Engineer: The target is a helix-turn-helix transcriptional regulator from Sphingomonadaceae: MAGRARQLIARNVRALREARRMTQEDLAGEAEVDRSYISEIENAHFSVSADLVEKLADVFGVEIYEMFHPDTAENAKHASLG

The starting binder is an antibody Fv: VH: QVQLQESGPGLVKPSETLSLTCTVSGGSMKFGLFRWGWIRQPPGKGLEWIGSINYLGNANYNPSLKSRVTISVDTSKNQFSLKMNSMTAADTAVYYCAREVHLRLYGGGPRTILVVQYWGQGTLVTVSS VL: QSALTQPPSVSGAPGQRVAISCTGSSANIGAGQDVHWYQQLPRTAPKLLIYGNDQRVSGVPDRFSGSQSGTSASLVITGLQPEDEADYFCQSLDSSGTVIVFGTGTKVTVL

Here is the predicted structure of the unmutated complex.
Amino acid sequence: MAGRARQLIARNVRALREARRMTQEDLAGEAEVDRSYISEIENAHFSVSADLVEKLADVFGVEIYEMFHPDTAENAKHASLG
Amino acid sequence: QVQLQESGPGLVKPSETLSLTCTVSGGSMKFGLFRWGWIRQPPGKGLEWIGSINYLGNANYNPSLKSRVTISVDTSKNQFSLKMNSMTAADTAVYYCAREVHLRLYGGGPRTILVVQYWGQGTLVTVSS
Amino acid sequence: QSALTQPPSVSGAPGQRVAISCTGSSANIGAGQDVHWYQQLPRTAPKLLIYGNDQRVSGVPDRFSGSQSGTSASLVITGLQPEDEADYFCQSLDSSGTVIVFGTGTKVTVL
Repeated sequence: MAGRARQLIARNVRALREARRMTQEDLAGEAEVDRSYISEIENAHFSVSADLVEKLADVFGVEIYEMFHPDTAENAKHASLG
Repeated sequence: QVQLQESGPGLVKPSETLSLTCTVSGGSMKFGLFRWGWIRQPPGKGLEWIGSINYLGNANYNPSLKSRVTISVDTSKNQFSLKMNSMTAADTAVYYCAREVHLRLYGGGPRTILVVQYWGQGTLVTVSS
Repeated sequence: QSALTQPPSVSGAPGQRVAISCTGSSANIGAGQDVHWYQQLPRTAPKLLIYGNDQRVSGVPDRFSGSQSGTSASLVITGLQPEDEADYFCQSLDSSGTVIVFGTGTKVTVL
């Protein structure tokens, strides 16, 4: 079972990406990582480095701590325009 | 669903200061993609954006109004506010508070947009002696 | 930053097509800033209808469509219905991306 931090990151990355209508490939390009790595993060399969979390926060335009916040996925869904 | 409710006086004397508060319910203000804004509409006329602020206190203003406008935020009360000095009859309008959202789009090339996602009901402010 | 220019009014019979233009400049739409559209029903607040030039907000009928070309944009309503009678505003950003700019507004009348 993935740890609580990994599950929060997975959920938040997916919700933030979907709210912006980004594909995993779009996000991988912005974060300068392989697309498969984004897929593994969103499935909670890997521990994400602090530097990558910071980069993802910058890409999404959120604060670093929001990447770990339990409310971020819900907030991201509310930011979605459909 | 987030709801926004304006409160404040409906009548302001010329040269005095307008103070309005917007109370946010049904959601948190503390998110990097949201901005909290004010927009006004004179009777029978169009929309004029006044400005907006994020939860960290970074404000942007309409350059034509900036010299007399202050927007502030109090996340502990789920509120943000508008202060507009030196009111005149030309400032008579319906004032809306709003939630704006930043989004990054990729169809047609990557770019960032800012849109008004939710609007309050609006409150009429009349400037009259 | 100047307002975006819209015709003051357009009209059509039920079932017809109407188009609303939104004319900007190199300082906004022409600088790559997207156009968004709001509907304001009588005595109500505006609501977001279309964003990112051509994306409908969830629940907006597909008879509403948007497009952008050059420094201008257009909102098209096909199959015009009585409930479409409203004011419509376009919106963009200035070249800095920090200032919201609204269009002058268009009243749509259903005959």

Where do they meet?

Analyst: All structures and outcomes here are computed, with no measurement behind them. H: and L: mark the antibody's heavy and light chains, each numbered sequentially; target residues have no prefix. CDR-H1 lies against L16, V62, N75, A76 and A79, with CDR-H2 beside E63, Y65 and E66. CDR-H3 reaches R20, E30 and the stretch from H78 to L81, while the light chain meets R21, L81 and G82.

Engineer: True or false: compared with the start, H:Y55->T changes binding very little.

Analyst: True, as predicted. This CDR-H2 tyrosine hydrogen-bonds to Y65 and E66, while threonine makes no lasting contact, so those bonds seem dispensable in this setting. The start remains the running best.

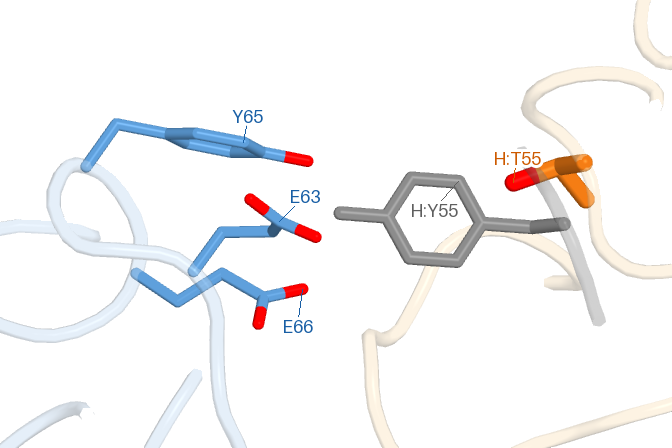
H:Y55->T, with the old side chain gray, the new one orange, and target residues E63, Y65 and E66 blue. Each close-up shows one of several predicted models, with close polar atoms joined by dashes; the text counts only contacts that most of the models share.

Engineer: Rate H:F31->L with H:V101->S for binding.

Analyst: Harmful, the prediction says, so neither stays. H:F31 in CDR-H1 nestles among L16, V62, N75 and A76, and H:V101 in CDR-H3 touches A79. Both mutations remove nonpolar bulk, but the variant cannot be placed reliably, leaving the cause open.

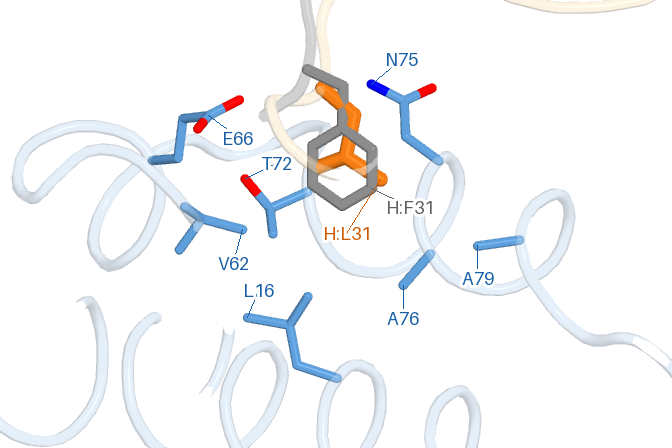
H:F31->L amid target residues L16, V62, N75 and A76.

Engineer: Is binding diminished in the variant with H:L33->F and H:Y55->H?

Analyst: Yes, predicted binding is diminished, and the pair is dropped. H:L33 in CDR-H1 rests against R20, G61 and V62, while H:Y55 bonds to Y65 and E66. The variant's placement is too uncertain to show what replaces those contacts.

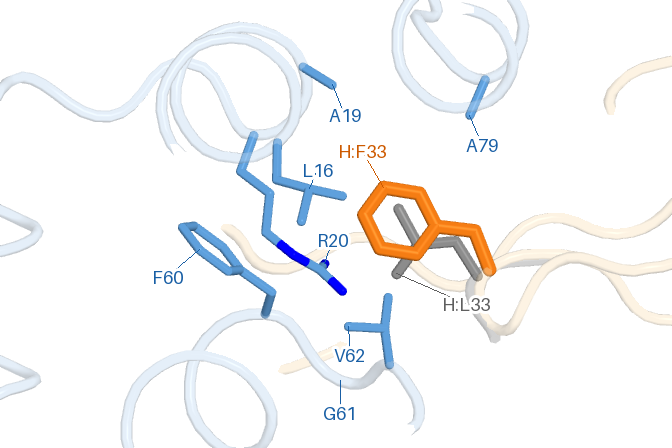
H:L33->F near target residues R20, G61 and V62.

Engineer: Is H:Y55->H alone something I'd regret ordering?

Analyst: Not really; modelled binding is about unchanged, so the running best stands. Histidine keeps the hydrogen bond to Y65 and gives up the one to E66. That suggests the previous loss involves H:L33->F, perhaps because the ring is too bulky.

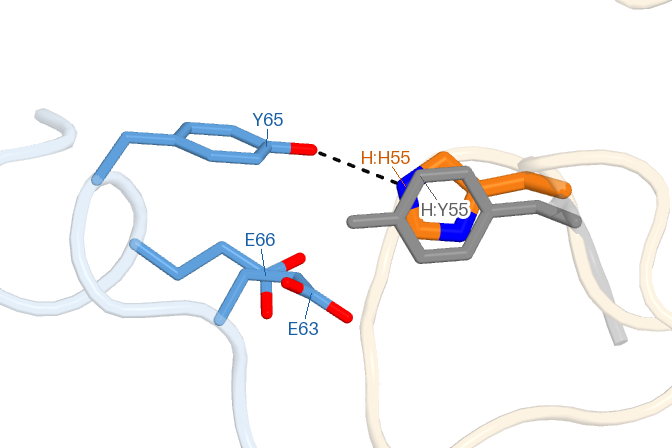
H:Y55->H beside target residues E63, Y65 and E66.

Engineer: H:G32->K: good idea or bad idea?

Analyst: Good idea; predicted affinity rises. Glycine at this CDR-H1 position offers only a backbone hydrogen bond to E66. Lysine keeps it, lies along V62 and E63, and forms a salt bridge with E63. A positive charge plausibly suits this acidic patch. This becomes the running best.

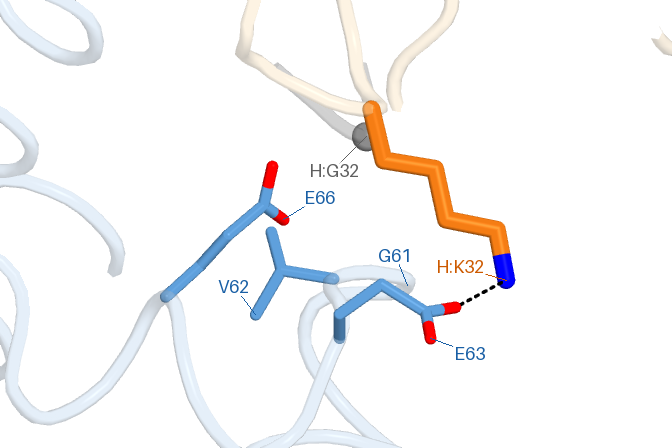
H:G32->K beside target residues V62, E63 and E66.

Engineer: True or false: compared with the running best, H:F31->T changes binding very little.

Analyst: False; computed binding deteriorates sharply. Threonine still touches N75 and adds a hydrogen bond to E66, but loses L16, V62 and A76. One polar bond apparently cannot replace a ring filling a largely nonpolar pocket. Phenylalanine stays.

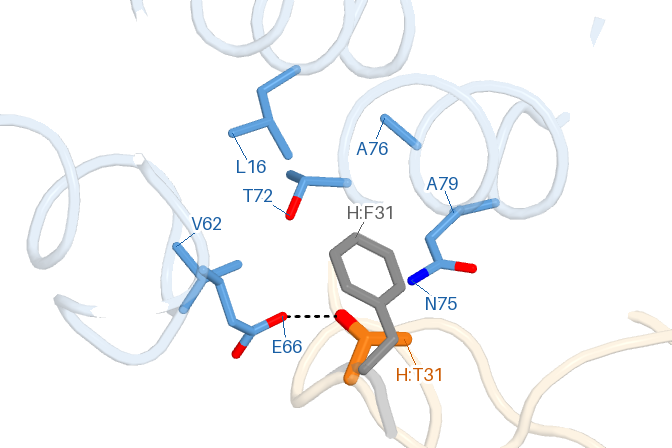
H:F31->T amid target residues L16, V62, E66, N75 and A76.

Engineer: Rate H:L105->F together with L:V57->P.

Analyst: Strongly beneficial, by prediction, and both join the running best. In CDR-H3, H:L105 only grazes R20 and R21, whereas phenylalanine packs against both, as flat rings often do with arginine. In CDR-L2, valine brushes L81, and proline brushes L81 and G82. The heavy-chain change is more visible, but neither mutation appears alone, so the credit belongs to the pair.

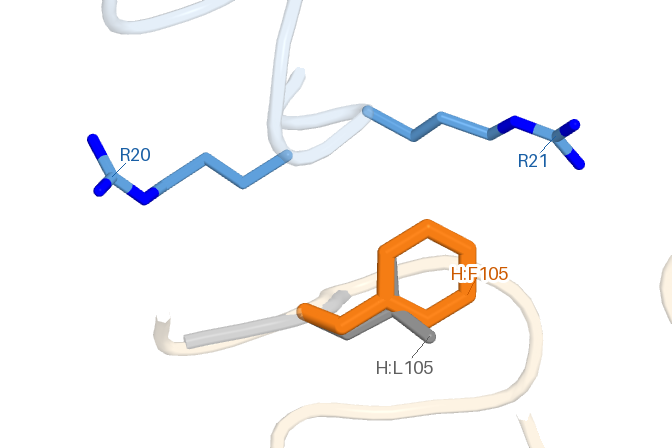
H:L105->F beside target residues R20 and R21.

Engineer: Is binding diminished with H:F31->L and H:F34->W?

Analyst: Yes, greatly diminished in the model, so both are discarded. H:L31 keeps N75 but loses L16 and A76. Further along CDR-H1, tryptophan touches N75, H78 and A79 just as H:F34 does. The underfilled pocket is a plausible cause, though tryptophan may contribute.

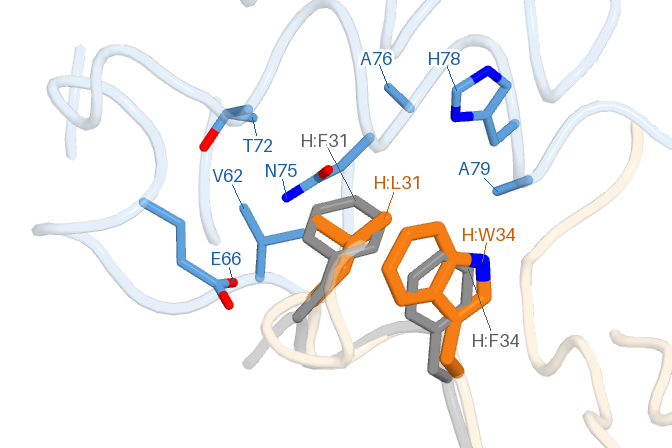
H:F31->L and H:F34->W near target residues N75, A76, H78 and A79.

Engineer: Would I regret ordering H:F31->A?

Analyst: Probably; expected binding gets much worse. Alanine retains only N75, losing L16 and A76. As with threonine, a small side chain seems unable to span the pocket, and the running best holds.

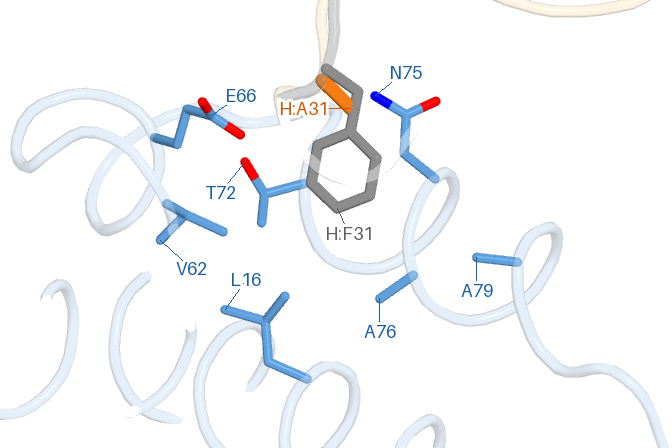
H:F31->A amid target residues L16, N75 and A76.

Engineer: H:F31->L plus H:G107->L: good idea or bad?

Analyst: Bad idea; predicted binding drops steeply, and neither is kept. H:L31 again reaches only N75. In CDR-H3, glycine skims R20 and R21, while H:L107 presses against R21, but its neighbours H:R104 and H:F105 lose their hold on R20. Either mutation could be responsible.

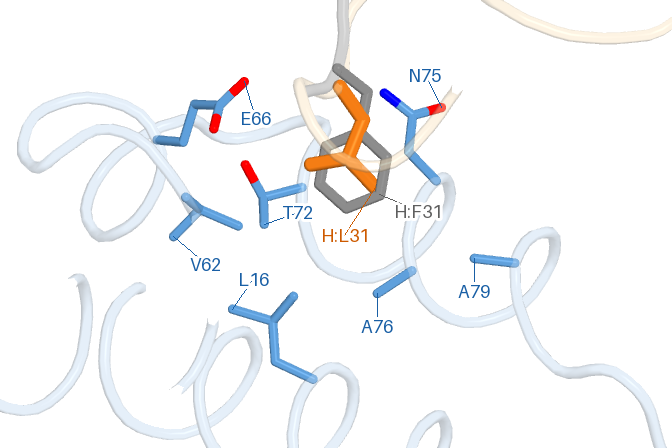
H:F31->L near target residues L16, N75 and A76.

Engineer: True or false: H:K32->I with H:F105->L changes binding very little.

Analyst: False; modelled binding deteriorates badly. Isoleucine keeps V62 and the backbone bond to E66 but cannot form the E63 salt bridge. H:L105 only grazes R20, where the ring lies against R20 and R21. Both losses may matter, and the running best is unchanged.

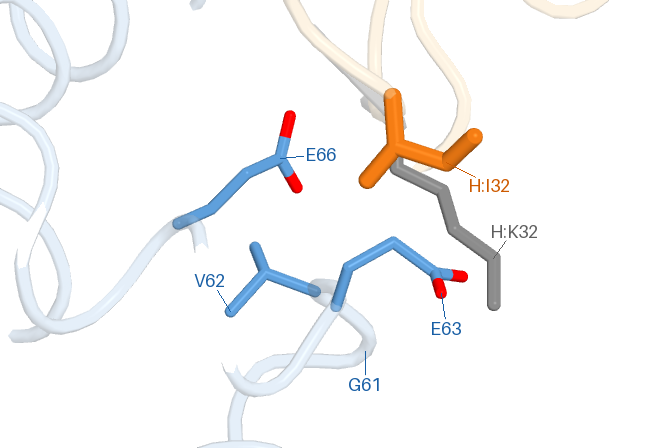
H:K32->I beside target residues V62, E63 and E66.

Engineer: How would you rate H:L33->V?

Analyst: Very harmful, going by the prediction, so leucine stays. Leucine touches V62, whereas valine touches A79, and H:F31 loses L16 and A76. The shorter, beta-branched side chain may shift the loop and unseat the neighbouring ring.

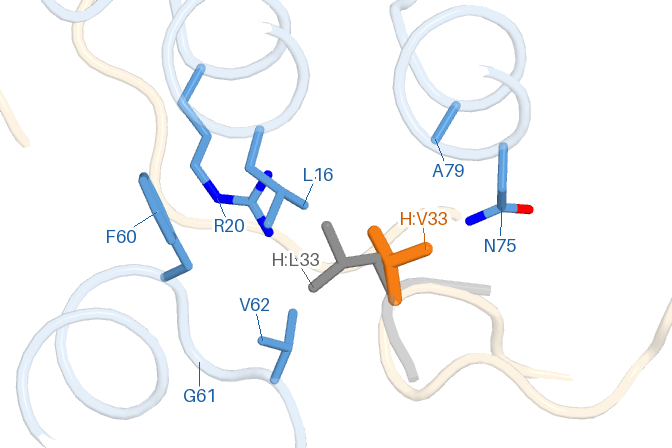
H:L33->V near target residues L16, V62 and A79.

Engineer: Is binding diminished in the H:R104->P variant?

Analyst: No; predicted binding is enhanced, making this the running best. By now the CDR-H3 arginine supplies only a backbone hydrogen bond to R20, which proline preserves. H:L103 gains L81, and H:F105 trades R20 and R21 for E30. Proline restricts the backbone and may steady a favorable loop shape.

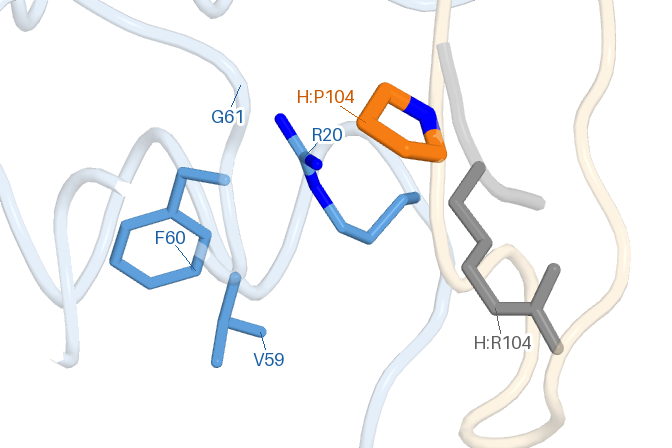
H:R104->P near target residues R20, V59, F60 and G61.

Engineer: Is H:Y55->V an order I'd regret?

Analyst: Probably; computed binding gets worse, so tyrosine stays. Valine loses the bonds to Y65 and E66, and H:F31 loses V62. Threonine sheds the same bonds without penalty in the starting design, so they alone don't explain this. The changed surroundings or valine's lack of polarity may matter.

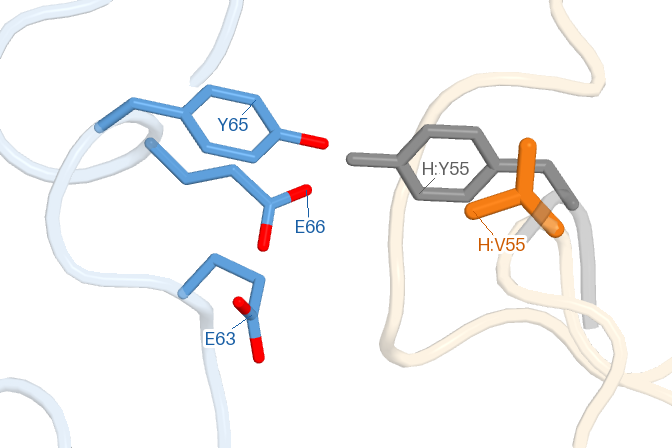
H:Y55->V beside target residues E63, Y65 and E66.

Engineer: H:L33->Q with H:G108->R: good or bad for binding?

Analyst: Bad; predicted affinity falls a long way, and neither carries forward. Glutamine keeps V62 but swaps contact with G61 for a hydrogen bond to the F60 backbone. In CDR-H3, arginine forms a salt bridge with D26, which glycine hardly reaches. The new bonds may not repay the cost of burying polar groups or losing glycine's flexibility.

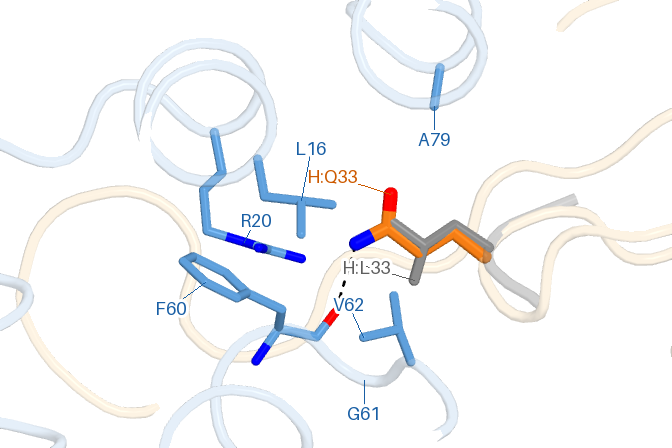
H:L33->Q near target residues F60, G61 and V62.

Engineer: True or false: H:L103->K makes little difference to binding.

Analyst: False; expected binding deteriorates severely. This CDR-H3 leucine sits against R20 and L81, and lysine exchanges both for a hydrogen bond to the A79 backbone. H:F105 also loses E30 and V59. The spot seems to need nonpolar packing, and leucine stays.

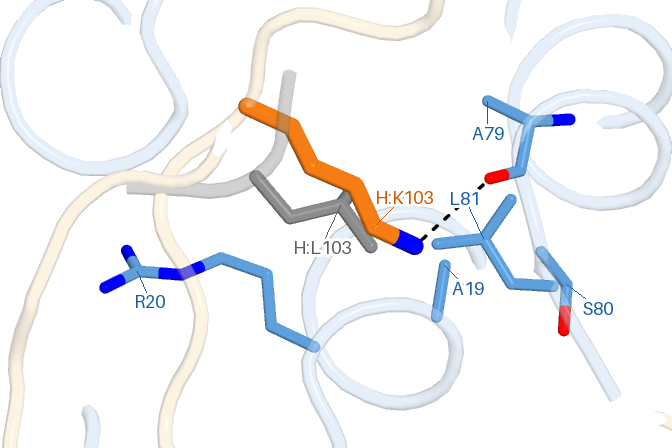
H:L103->K near target residues R20, A79 and L81.

Engineer: Rate H:F34->R combined with H:F105->I.

Analyst: Very harmful, by prediction, so neither is adopted. H:F34 covers N75, H78 and A79, and H:F105 meets E30 and V59. Removing both rings may cost that packing, but no dependable arrangement emerges for the variant, and the two effects cannot be separated.

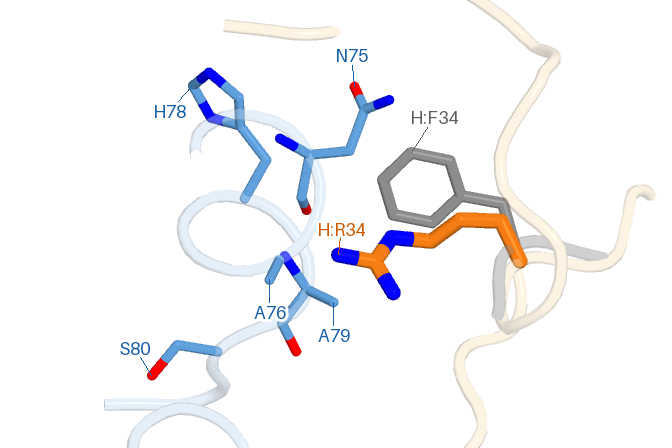
H:F34->R laid onto the earlier design's pose, near target residues N75, H78 and A79.

Engineer: Which design is best overall?

Analyst: The one carrying H:G32->K, H:R104->P, H:L105->F and L:V57->P. Its predicted binding is far better than the start's, and its interface is modelled with confidence.

Its sequence is: VH: QVQLQESGPGLVKPSETLSLTCTVSGGSMKFKLFRWGWIRQPPGKGLEWIGSINYLGNANYNPSLKSRVTISVDTSKNQFSLKMNSMTAADTAVYYCAREVHLPFYGGGPRTILVVQYWGQGTLVTVSS VL: QSALTQPPSVSGAPGQRVAISCTGSSANIGAGQDVHWYQQLPRTAPKLLIYGNDQRPSGVPDRFSGSQSGTSASLVITGLQPEDEADYFCQSLDSSGTVIVFGTGTKVTVL

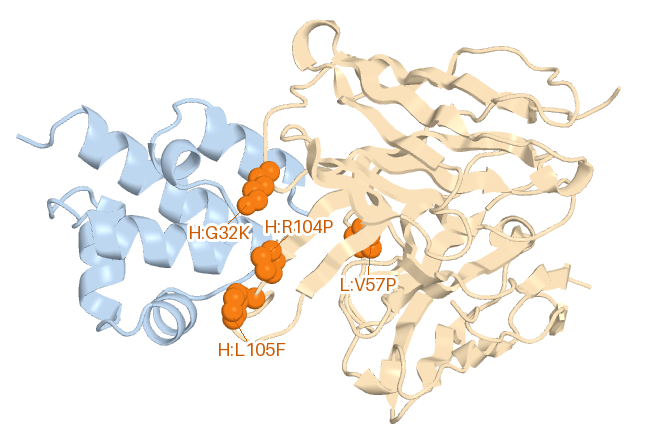
The whole final complex, with the target pale blue, the binder pale orange, and side chains that differ from the start as orange spheres.

Engineer: What does this target want from a binder?

Analyst: In CDR-H1, the predictions favor an aromatic H:F31 reaching L16 and A76, a positive H:K32 beside E63, and leucine at H:33 against V62. In CDR-H3, they favor a nonpolar H:L103 between R20 and L81, followed by proline at H:104. H:F105 and L:P57 are favored as a pair. H:F34 covers N75, H78 and A79, though its own contribution is never isolated. H:55 tolerates threonine or histidine in the starting design, but tyrosine beats valine later.

The predictions argue against shrinking H:F31, reshaping H:L33 or putting lysine at H:103. Several variants gain a hydrogen bond or salt bridge and still fare much worse, so new polar contacts look most useful where the existing nonpolar packing largely survives.